Side-chain swaps in a nanobody against a ferric uptake regulator family protein

The target, a ferric uptake regulator family protein: METGSLLSEFFRAIQNNPCIGPSHVSFYAALIELQKEKGYKEPIVIKRIEVMSMARIAGISTYHRLLKDLVAGGYIRYEARFDRKGSRVYL

The starting nanobody: QVQLVETGGGLVQAGGSLRLSCAASGNISSIGPMGWFRQAPGKQRELVAAISIRRNTDYADSVKGRFTISRDNTKGSVYLQMNSLKPEDTAVYYCAAIALYEDEGEIRYWGRGTQVTVSS

Modelled complex:
């Protein structure tokens, strides 16, 4: 429902985690924006290229590292699928 | 590195059943979704069935109700139970897997395939 509170909650959650840097924040913010564009639904159905474009991530290896860090820290859940729609993300 | 090996193919009469198995070896913990593709002579390879690490399944319309995909995440195995087989199911069946954090369009691992032949 409220995208502004998601970002505030994320900042609070990462306060004591020095492994989360500006690129992770940009990634998370891009996910919030994509959720809004896709009708505020969960899971967010995403493709890598959408996230990279919005978050201004230039390299595929950087994308995967940031995604892995966000999942490992428990800030998002992620499920790859074979269906042609995309991966599922839960904020 | 992950290696996939298919077994269970063969010749079967129309209306019969086969069970395909795919065993993964190597870094099994890196595997995300798994699935089965098939390629008939003169046709493009097509997705038959897929299963996510959380066991959410997807099937091609042509096999719904007849085929069932399942997986054992501990063993890194995926299975395809094929019932009510038709001659048009004749194809080489390939096991495939995507690494845990890769996108939907990047199939990272392929098996060598197993032949399924359904005679009338």
């Amino acid at each position: 429902m409220e995208t502004g509170s998601l970002l505030s909650e994320f900042f609070r959650a990462i306060q004591n985690n020095p492994c989360i840097g500006p690129s992770h924040v940009s990634f998370y913010a891009a996910l919030i924006e994509l959720q809004k564009e896709k009708g505020y639904k969960e899971p967010i159905v995403i493709k890598r290229i959408e996230v990279m474009s919005m978050a201004r991530i230039a390299g595929i290896s950087t994308y995967h590292r940031l995604l892995k860090d966000l999942v490992a820290g428990g800030y998002i859940r992620y499920e790859a699928r074979f269906d042609r729609k995309g991966s599922r993300v839960y904020l | 590195q992950v290696q996939l090996v298919e077994t269970g193919g063969g010749l079967v009469q129309a209306g019969g059943s086969l069970r395909l198995s795919c065993a993964a070896s190597g870094n099994i913990s890196s595997i995300g979704p798994m699935g089965w593709f098939r390629q008939a002579p003169g046709k493009q390879r097509e997705l038959v069935a897929a299963i996510s690490i959380r066991r959410n399944t997807d099937y091609a319309d042509s096999v719904k109700g007849r085929f069932t995909i399942s997986r054992d995440n501990t063993k890194g195995s995926v299975y395809l139970q094929m019932n009510s087989l038709k001659p048009e199911d004749t194809a080489v069946y390939y096991c495939a897997a995507i690494a845990l954090y890769e996108d939907e369009g990047e199939i990272r691992y392929w098996g060598r395939g197993t032949q399924v032949t359904v005679s009338s």

The site combined a helical patch of the target (R48, I60, S61, H64, R65, K68 and D69), strands carrying R77, Y78, E79, S87, R88 and Y90, and a loop formed by A80, R81 and F82. At the start, the binder's CDR2 lay against R77 and E79, CDR3 reached toward the helices, and residues from all three CDRs and the framework gathered around F82. Numbering runs sequentially along each chain and does not follow an antibody scheme. All structures and binding effects described here were predicted by computation, and none was measured in a laboratory.

1. Y101K, in CDR3, lowered computed binding relative to the starting design. The tyrosine had rested against the target's L67, K68, V71 and Y78, whereas the lysine variant could not be placed reliably. In the starting arrangement this largely hydrophobic patch probably suited a ring better than a positive charge, particularly with K68 nearby.

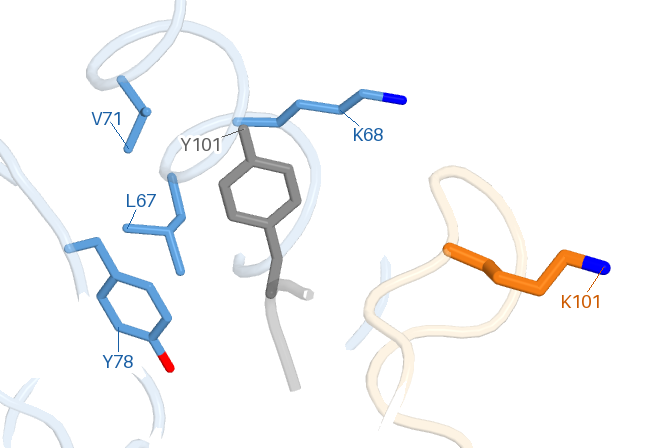
Y101K laid onto the earlier design's pose near L67, K68, V71 and Y78, with the old side chain gray, the new one orange and target residues blue. These views use one predicted model apiece and draw its polar contacts as dashes; only those that persist from model to model count as bonds in the text.

2. Y101G and E104P, made together in CDR3, were predicted to be harmful. Again the model found no trustworthy binding position. Glycine removed the ring that had met the target's helix and Y78, while proline replaced a glutamate that only grazed the target. Losing the ring is the more obvious explanation, but proline could also have distorted the loop.

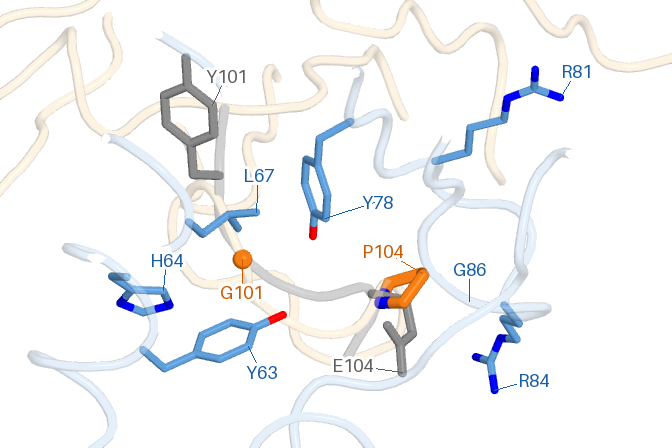
Y101G and E104P, with target residues including H64, L67, Y78 and R81.

3. With D103F, also in CDR3, predicted affinity was lower. The aspartate had formed a salt bridge with the target's R48 and hydrogen bonds to the R48 backbone and to S87. Phenylalanine can make neither kind of bond, which may be why this variant's placement was uncertain. The starting design remained the best so far.

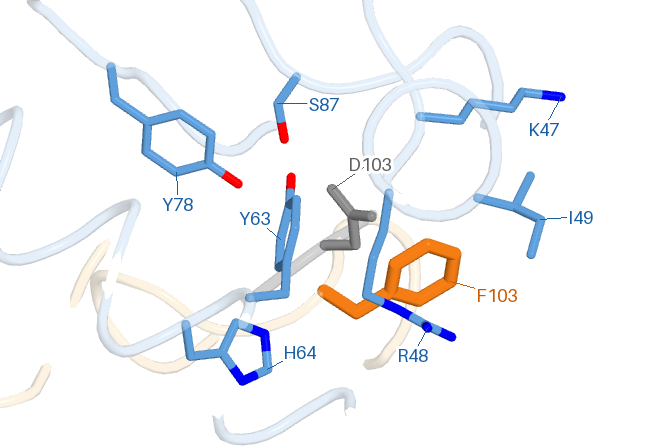
D103F, with target residues including R48, Y78 and S87.

4. The pairing of P33D in CDR1 with A97T in CDR3 was predicted to be neutral and was not kept. Aspartate preserved the proline's contact with the target's A80, R81 and F82, adding a salt bridge to R81 and a hydrogen bond to the F82 backbone. Position 97 stayed at the fringe of F82. The new bonds may only have repaid the cost of stripping water from a charged group.

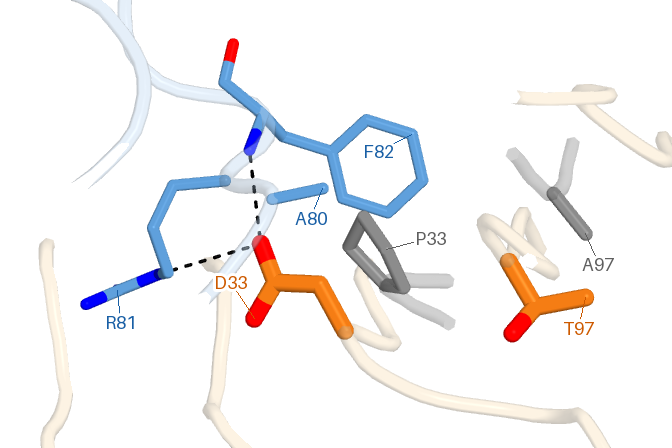
P33D and A97T beside the target's A80, R81 and F82.

5. E104D left computed binding essentially unchanged and was not carried forward. The shorter CDR3 acid gained a salt bridge to the target's R48, but the binder's N56 lost touch with R81, and its E102 no longer leaned on H64. R48 already had acidic partners in the binder's D103 and E106, so another may have added little.

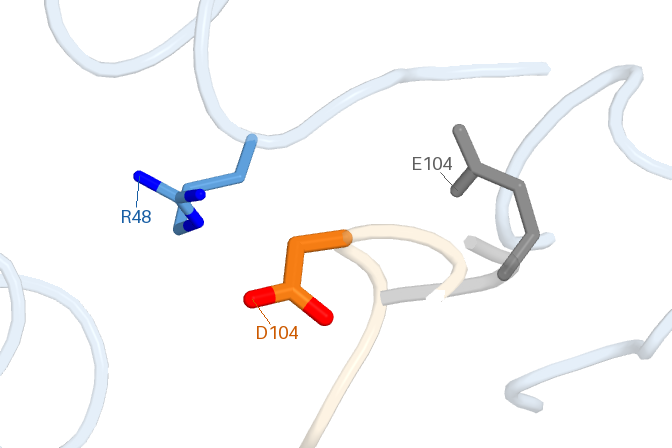
E104D near the target's R48, with the old binder laid onto the new pose.

6. When G32N and P33T were introduced into CDR1, computed binding went up, and this became the best design so far. Glycine had made no lasting contact, but asparagine hydrogen-bonded to the backbone of the target's Y78 and A80. Threonine also bonded to the A80 backbone while staying against F82. Small polar side chains seem well suited to this accessible stretch of main chain, although neither swap was tested alone. The binder also shifted on the target: its N56 gained a hydrogen bond to Y90, and its D58 left the like-charged D83 and paired with R88.

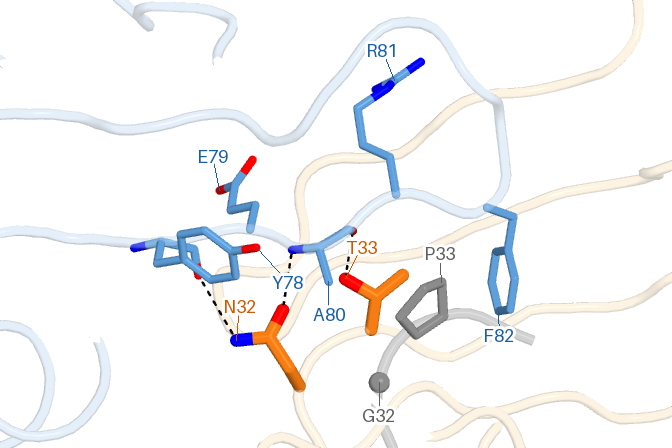
G32N and P33T alongside the target's Y78 through F82.

7. S52T in CDR2, combined with L100F, E104I and R108Q in CDR3, was predicted to be harmless but brought no gain, so none was kept. Threonine retained the serine's hydrogen bond to the target's E79. Phenylalanine extended the leucine's contact with Y78 to H64, L67 and K68, while position 104 stayed peripheral. Against this, glutamine gave up the arginine's bond to the F82 backbone, and the binder's D58 lost its salt bridge to R88. The gains and losses may have cancelled.

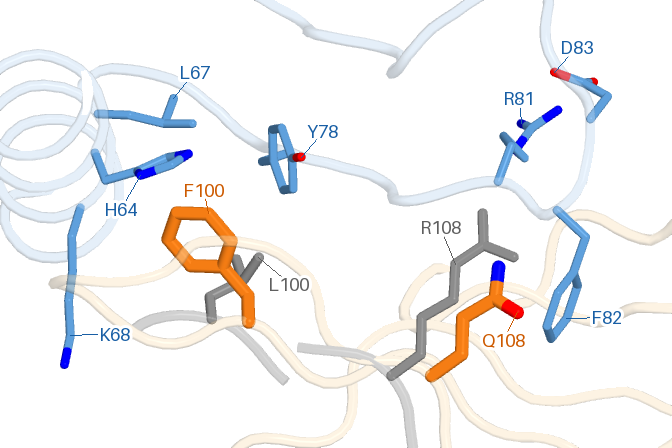
L100F and R108Q, with target residues including H64, L67, K68, Y78 and F82.

8. R54Y, in CDR2, raised predicted affinity sharply and was carried forward. The arginine had sat against the target's R77, putting like charges close together. Tyrosine lay along R77, Y78 and E79 and hydrogen-bonded to the Y78 backbone. This single swap probably helped by relieving repulsion, covering the strand with a flat ring and supplying a hydroxyl for the main chain.

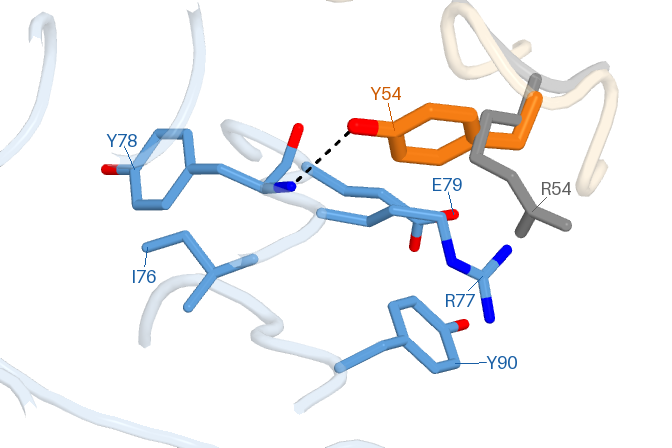
R54Y against the target's R77, Y78 and E79, with I76 and Y90 also drawn.

9. Y54S was predicted to be strongly deleterious. Serine formed hydrogen bonds with the target's E79, but the ring's contact along the strand and the bond to the Y78 backbone disappeared. The binder's N56 also lay less closely against E79. Since serine is uncharged too, removing the positive charge was apparently not the whole of tyrosine's advantage.

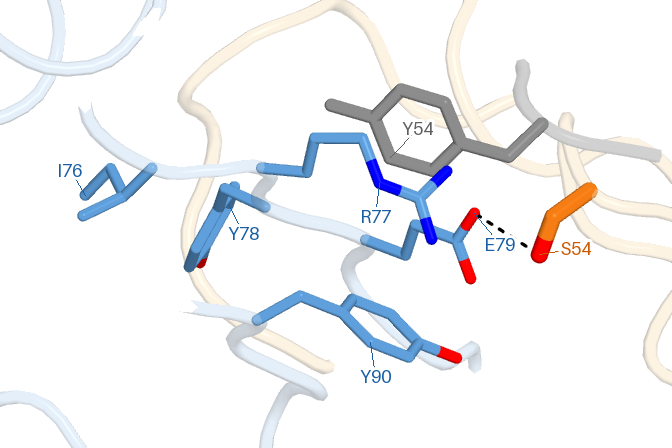
Y54S beside the target's I76 through E79 and Y90.

10. Predicted affinity was lower with T33I in CDR1 and S52N in CDR2. Isoleucine touched the target's A80 and F82 but had no hydroxyl to bond to the A80 backbone. Asparagine kept the hydrogen bond to E79, yet the neighboring binder residue N56 lost its bond to Y90, and Y54 drew away from Y78. Either the missing hydroxyl or a crowded CDR2 could have been responsible.

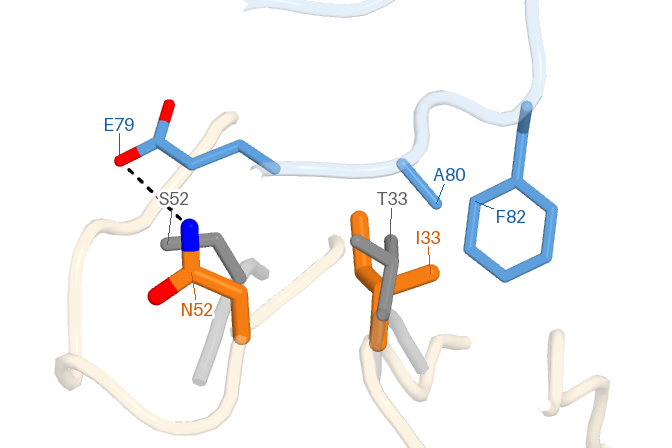
T33I and S52N near the target's E79, A80 and F82.

11. A variant carrying G35A, Y54R, D103L and R108N sent computed binding down steeply. Arginine at 54 restored the like-charge pairing with the target's R77 and forfeited the bond to Y78. Because this reversed the swap in variant 8, it probably explains much of the loss. Alanine at 35 met F82 as the binder's A50 lost contact with it, and asparagine at 108 dropped the arginine's bonds to the R81 and F82 backbone. Position 103, by now far less engaged than at the start, only brushed S61.

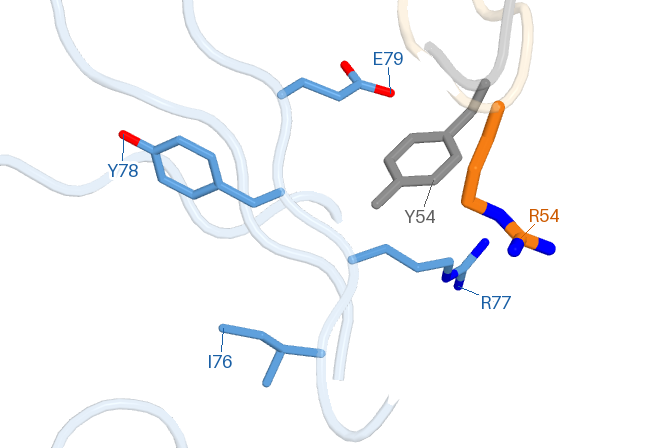
Y54R with the target's I76, R77, Y78 and E79.

12. T33M with S52Y was predicted to be very harmful. Methionine stayed against the target's F82 but lost the A80 backbone bond, and tyrosine traded the serine's hydrogen bond to E79 for one to R81. The binder's A50 parted from F82, and its N56 no longer bonded to Y90. The larger side chains plausibly disturbed a close fit, though their effects could not be separated.

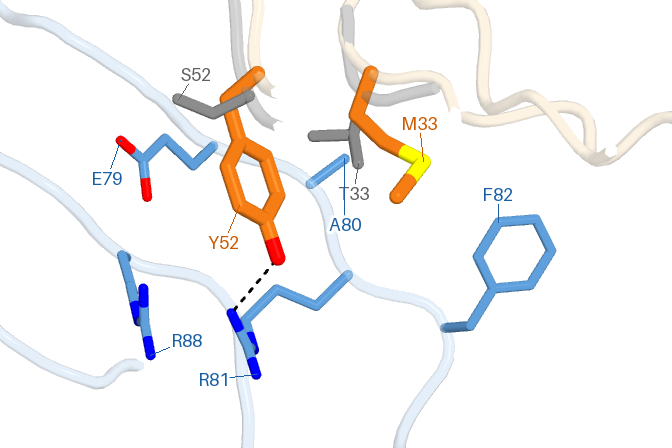
T33M and S52Y, with the target's E79 through F82 and R88.

13. Computed binding went down a long way with T33Q, S52G, Y54F and G105A. Glutamine lay along the target's A80 to F82 without the threonine's hydrogen bond, and glycine lost the serine's bond to E79. Phenylalanine still covered R77 and E79 and reached Y90, but no longer bonded to the Y78 backbone. Alanine at 105 made no stable contact. Main-chain hydrogen bonds from CDR2 to E79 appeared, but seemingly could not make up for the missing hydroxyls, whose separate contributions remain unknown.

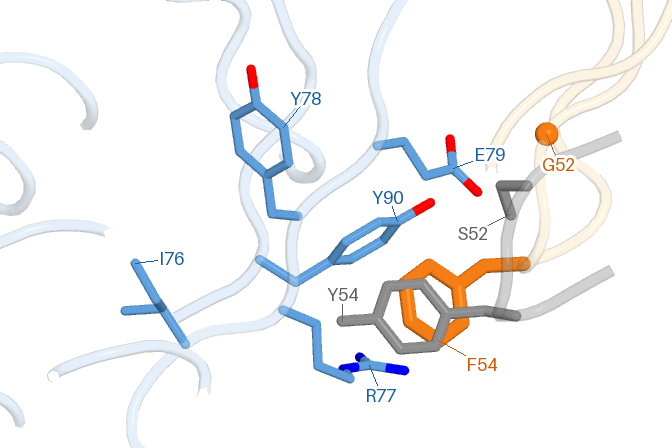
S52G and Y54F, with target residues including R77, Y78, E79 and Y90.

14. A96M and R108H, both in CDR3, were together predicted to be deleterious. Methionine touched the target's F82, as alanine had. Histidine came away from the target, whereas arginine had lain against F82 and bonded to the backbone of R81 and F82. Variant 7 had tolerated a loss of backbone bonding here, so crowding by methionine or the complete loss of contact at 108 may have mattered more.

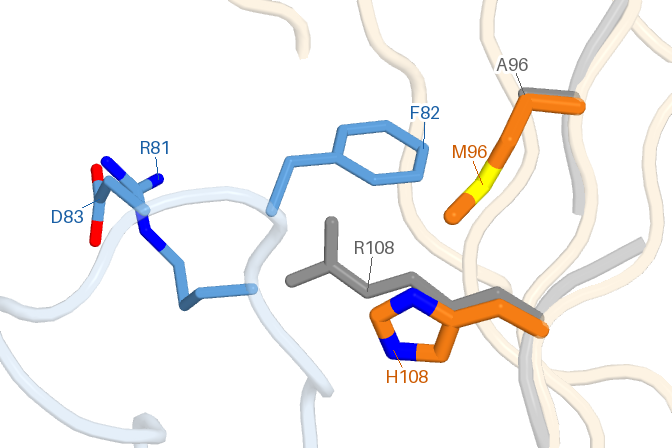
A96M and R108H near the target's R81, F82 and D83.

15. I53R made no real difference to predicted affinity and was not retained. This CDR2 isoleucine had only skimmed the target's Y78, and arginine found no steady partner. Although it lies between the closely engaged S52 and Y54, the side chain probably faced mostly solvent.

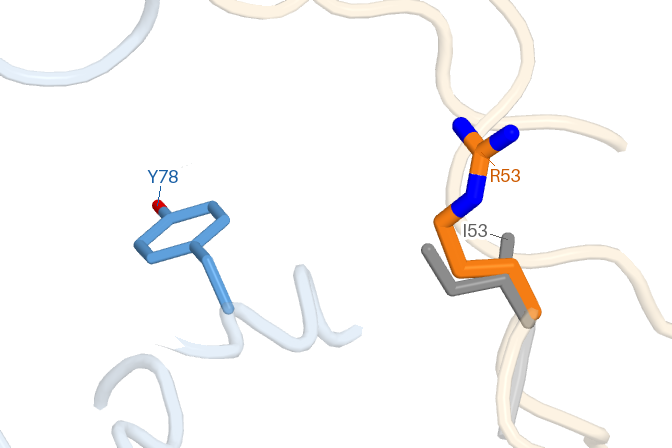
I53R with the target's Y78.

16. G35I, in CDR1, was predicted to be highly deleterious. Glycine had scarcely met the target's F82, whereas isoleucine pressed against it and the binder shifted. The binder's L47 and D58 came into contact with F82, but T33 and F37 lost it, and the salt bridge from D58 to R88 broke. Glycine probably leaves the space that the ring occupies, which would also fit the disturbance seen with alanine in variant 11.

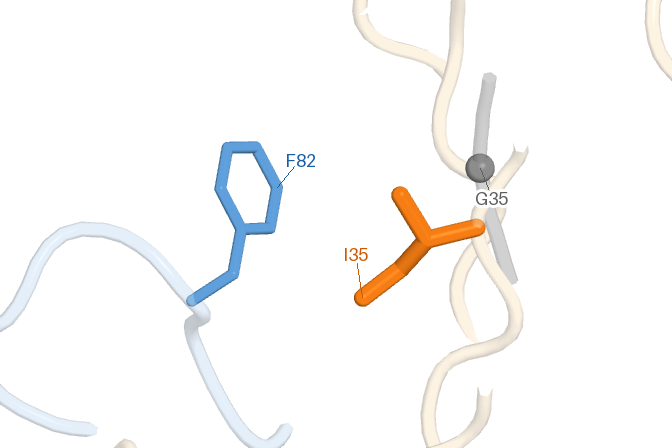
G35I beside the target's F82.

17. With Y54Q and N56Y in CDR2, predicted affinity was much lower. Glutamine touched only the target's R77, giving up the tyrosine's broader coverage and its Y78 backbone bond. Tyrosine at 56 rested on E79 but lacked the asparagine's hydrogen bonds to E79 and Y90. A ring at 56 apparently could not stand in for one at 54, though either swap may have contributed.

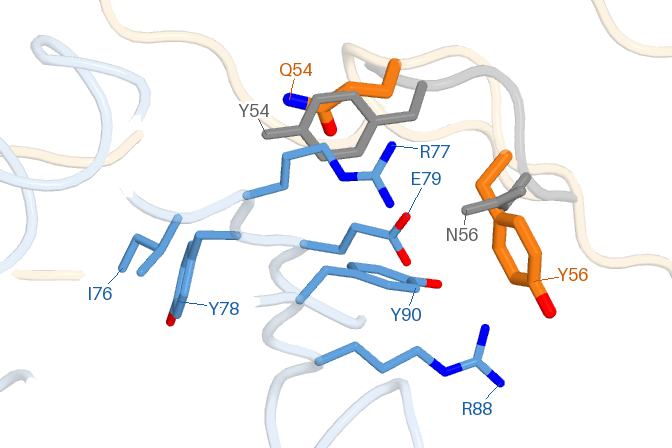
Y54Q and N56Y, with target residues including R77, Y78, E79 and Y90.

18. The CDR3 swaps Y101L, E104R, G105P and R108Q were predicted to be beneficial as a group, and all were carried forward. Proline nestled against the target's I60 and H64, where glycine had hardly reached H64, and the binder's L100 gained contact with K68. Glutamine stayed against F82 without the arginine's backbone bonds, while L101 and R104 made only glancing contacts. Y101 had already withdrawn from its original patch, which may explain why it could now be replaced, unlike in variants 1 and 2. Proline may have added hydrophobic contact and stiffened the loop, but no variant isolated it.

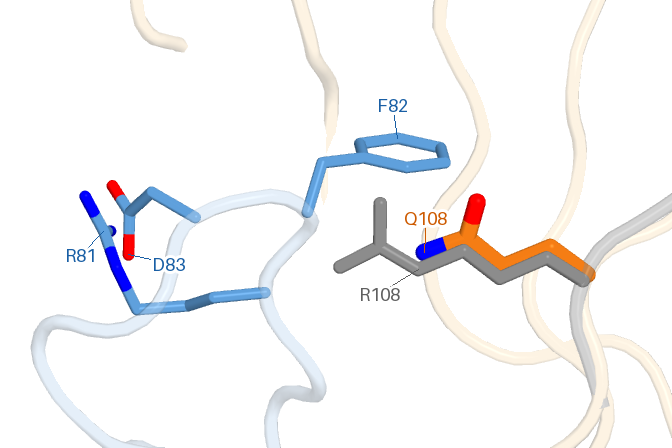
R108Q near the target's R81, F82 and D83.

19. N32F, Y54L, A97I and I98V together lowered computed binding greatly. Phenylalanine at 32 touched the target's V71 and Y78 but abandoned the asparagine's bonds to the Y78 and A80 backbone. Leucine at 54 met R77, E79 and Y90, also without bonding to Y78. Valine at 98 no longer reached R81, position 97 stayed marginal, and the binder's D58 lost its salt bridge to R88. Hydrophobic contact seems to have been a poor substitute for hydrogen bonds to the target's main chain.

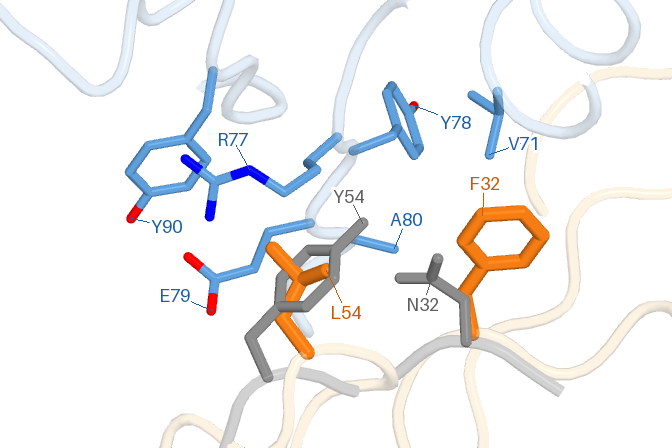
N32F and Y54L, with target residues including V71, R77, Y78, E79 and A80.

The best design overall was variant 18, which carried G32N, P33T, R54Y, Y101L, E104R, G105P and R108Q. Its predicted affinity was far higher than that of the start, and its interface was modelled with confidence.

The final sequence: QVQLVETGGGLVQAGGSLRLSCAASGNISSINTMGWFRQAPGKQRELVAAISIYRNTDYADSVKGRFTISRDNTKGSVYLQMNSLKPEDTAVYYCAAIALLEDRPEIQYWGRGTQVTVSS

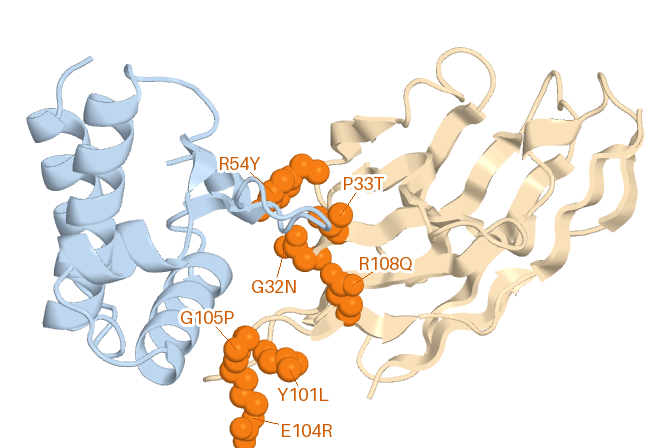
The final complex, with the target pale blue, the binder pale orange and side chains that differ from the start shown as orange spheres.

The predictions favor a binder that follows the target from R77 to A80 with well-placed hydrogen-bonding groups. The clearest preference is for tyrosine at binder position 54, which offers a ring for the strand and a hydroxyl for the Y78 backbone. Asparagine at 32 and threonine at 33, favored as a pair, engage the backbone of Y78 and A80. A small hydroxyl side chain at 52 and asparagine at 56 serve E79 and Y90, while aspartate at 58 complements R81 and R88.

The target's F82 appears to want a roomy, largely hydrophobic pocket, lined by the binder's T33, F37, A50, A96, I98 and Q108 and left open by glycine at 35. On the helical side, the favored CDR3 sets L100 against K68 and Y78, and P105 against I60 and H64. Positions 53 and 104 look more forgiving, and the needs of 101 and 103 seem to depend on how the binder sits. The predictions argue against a positive charge facing R77, added bulk at 35 or large side chains at 52, and trading away the hydrogen bonds to the target's backbone at Y78 and A80.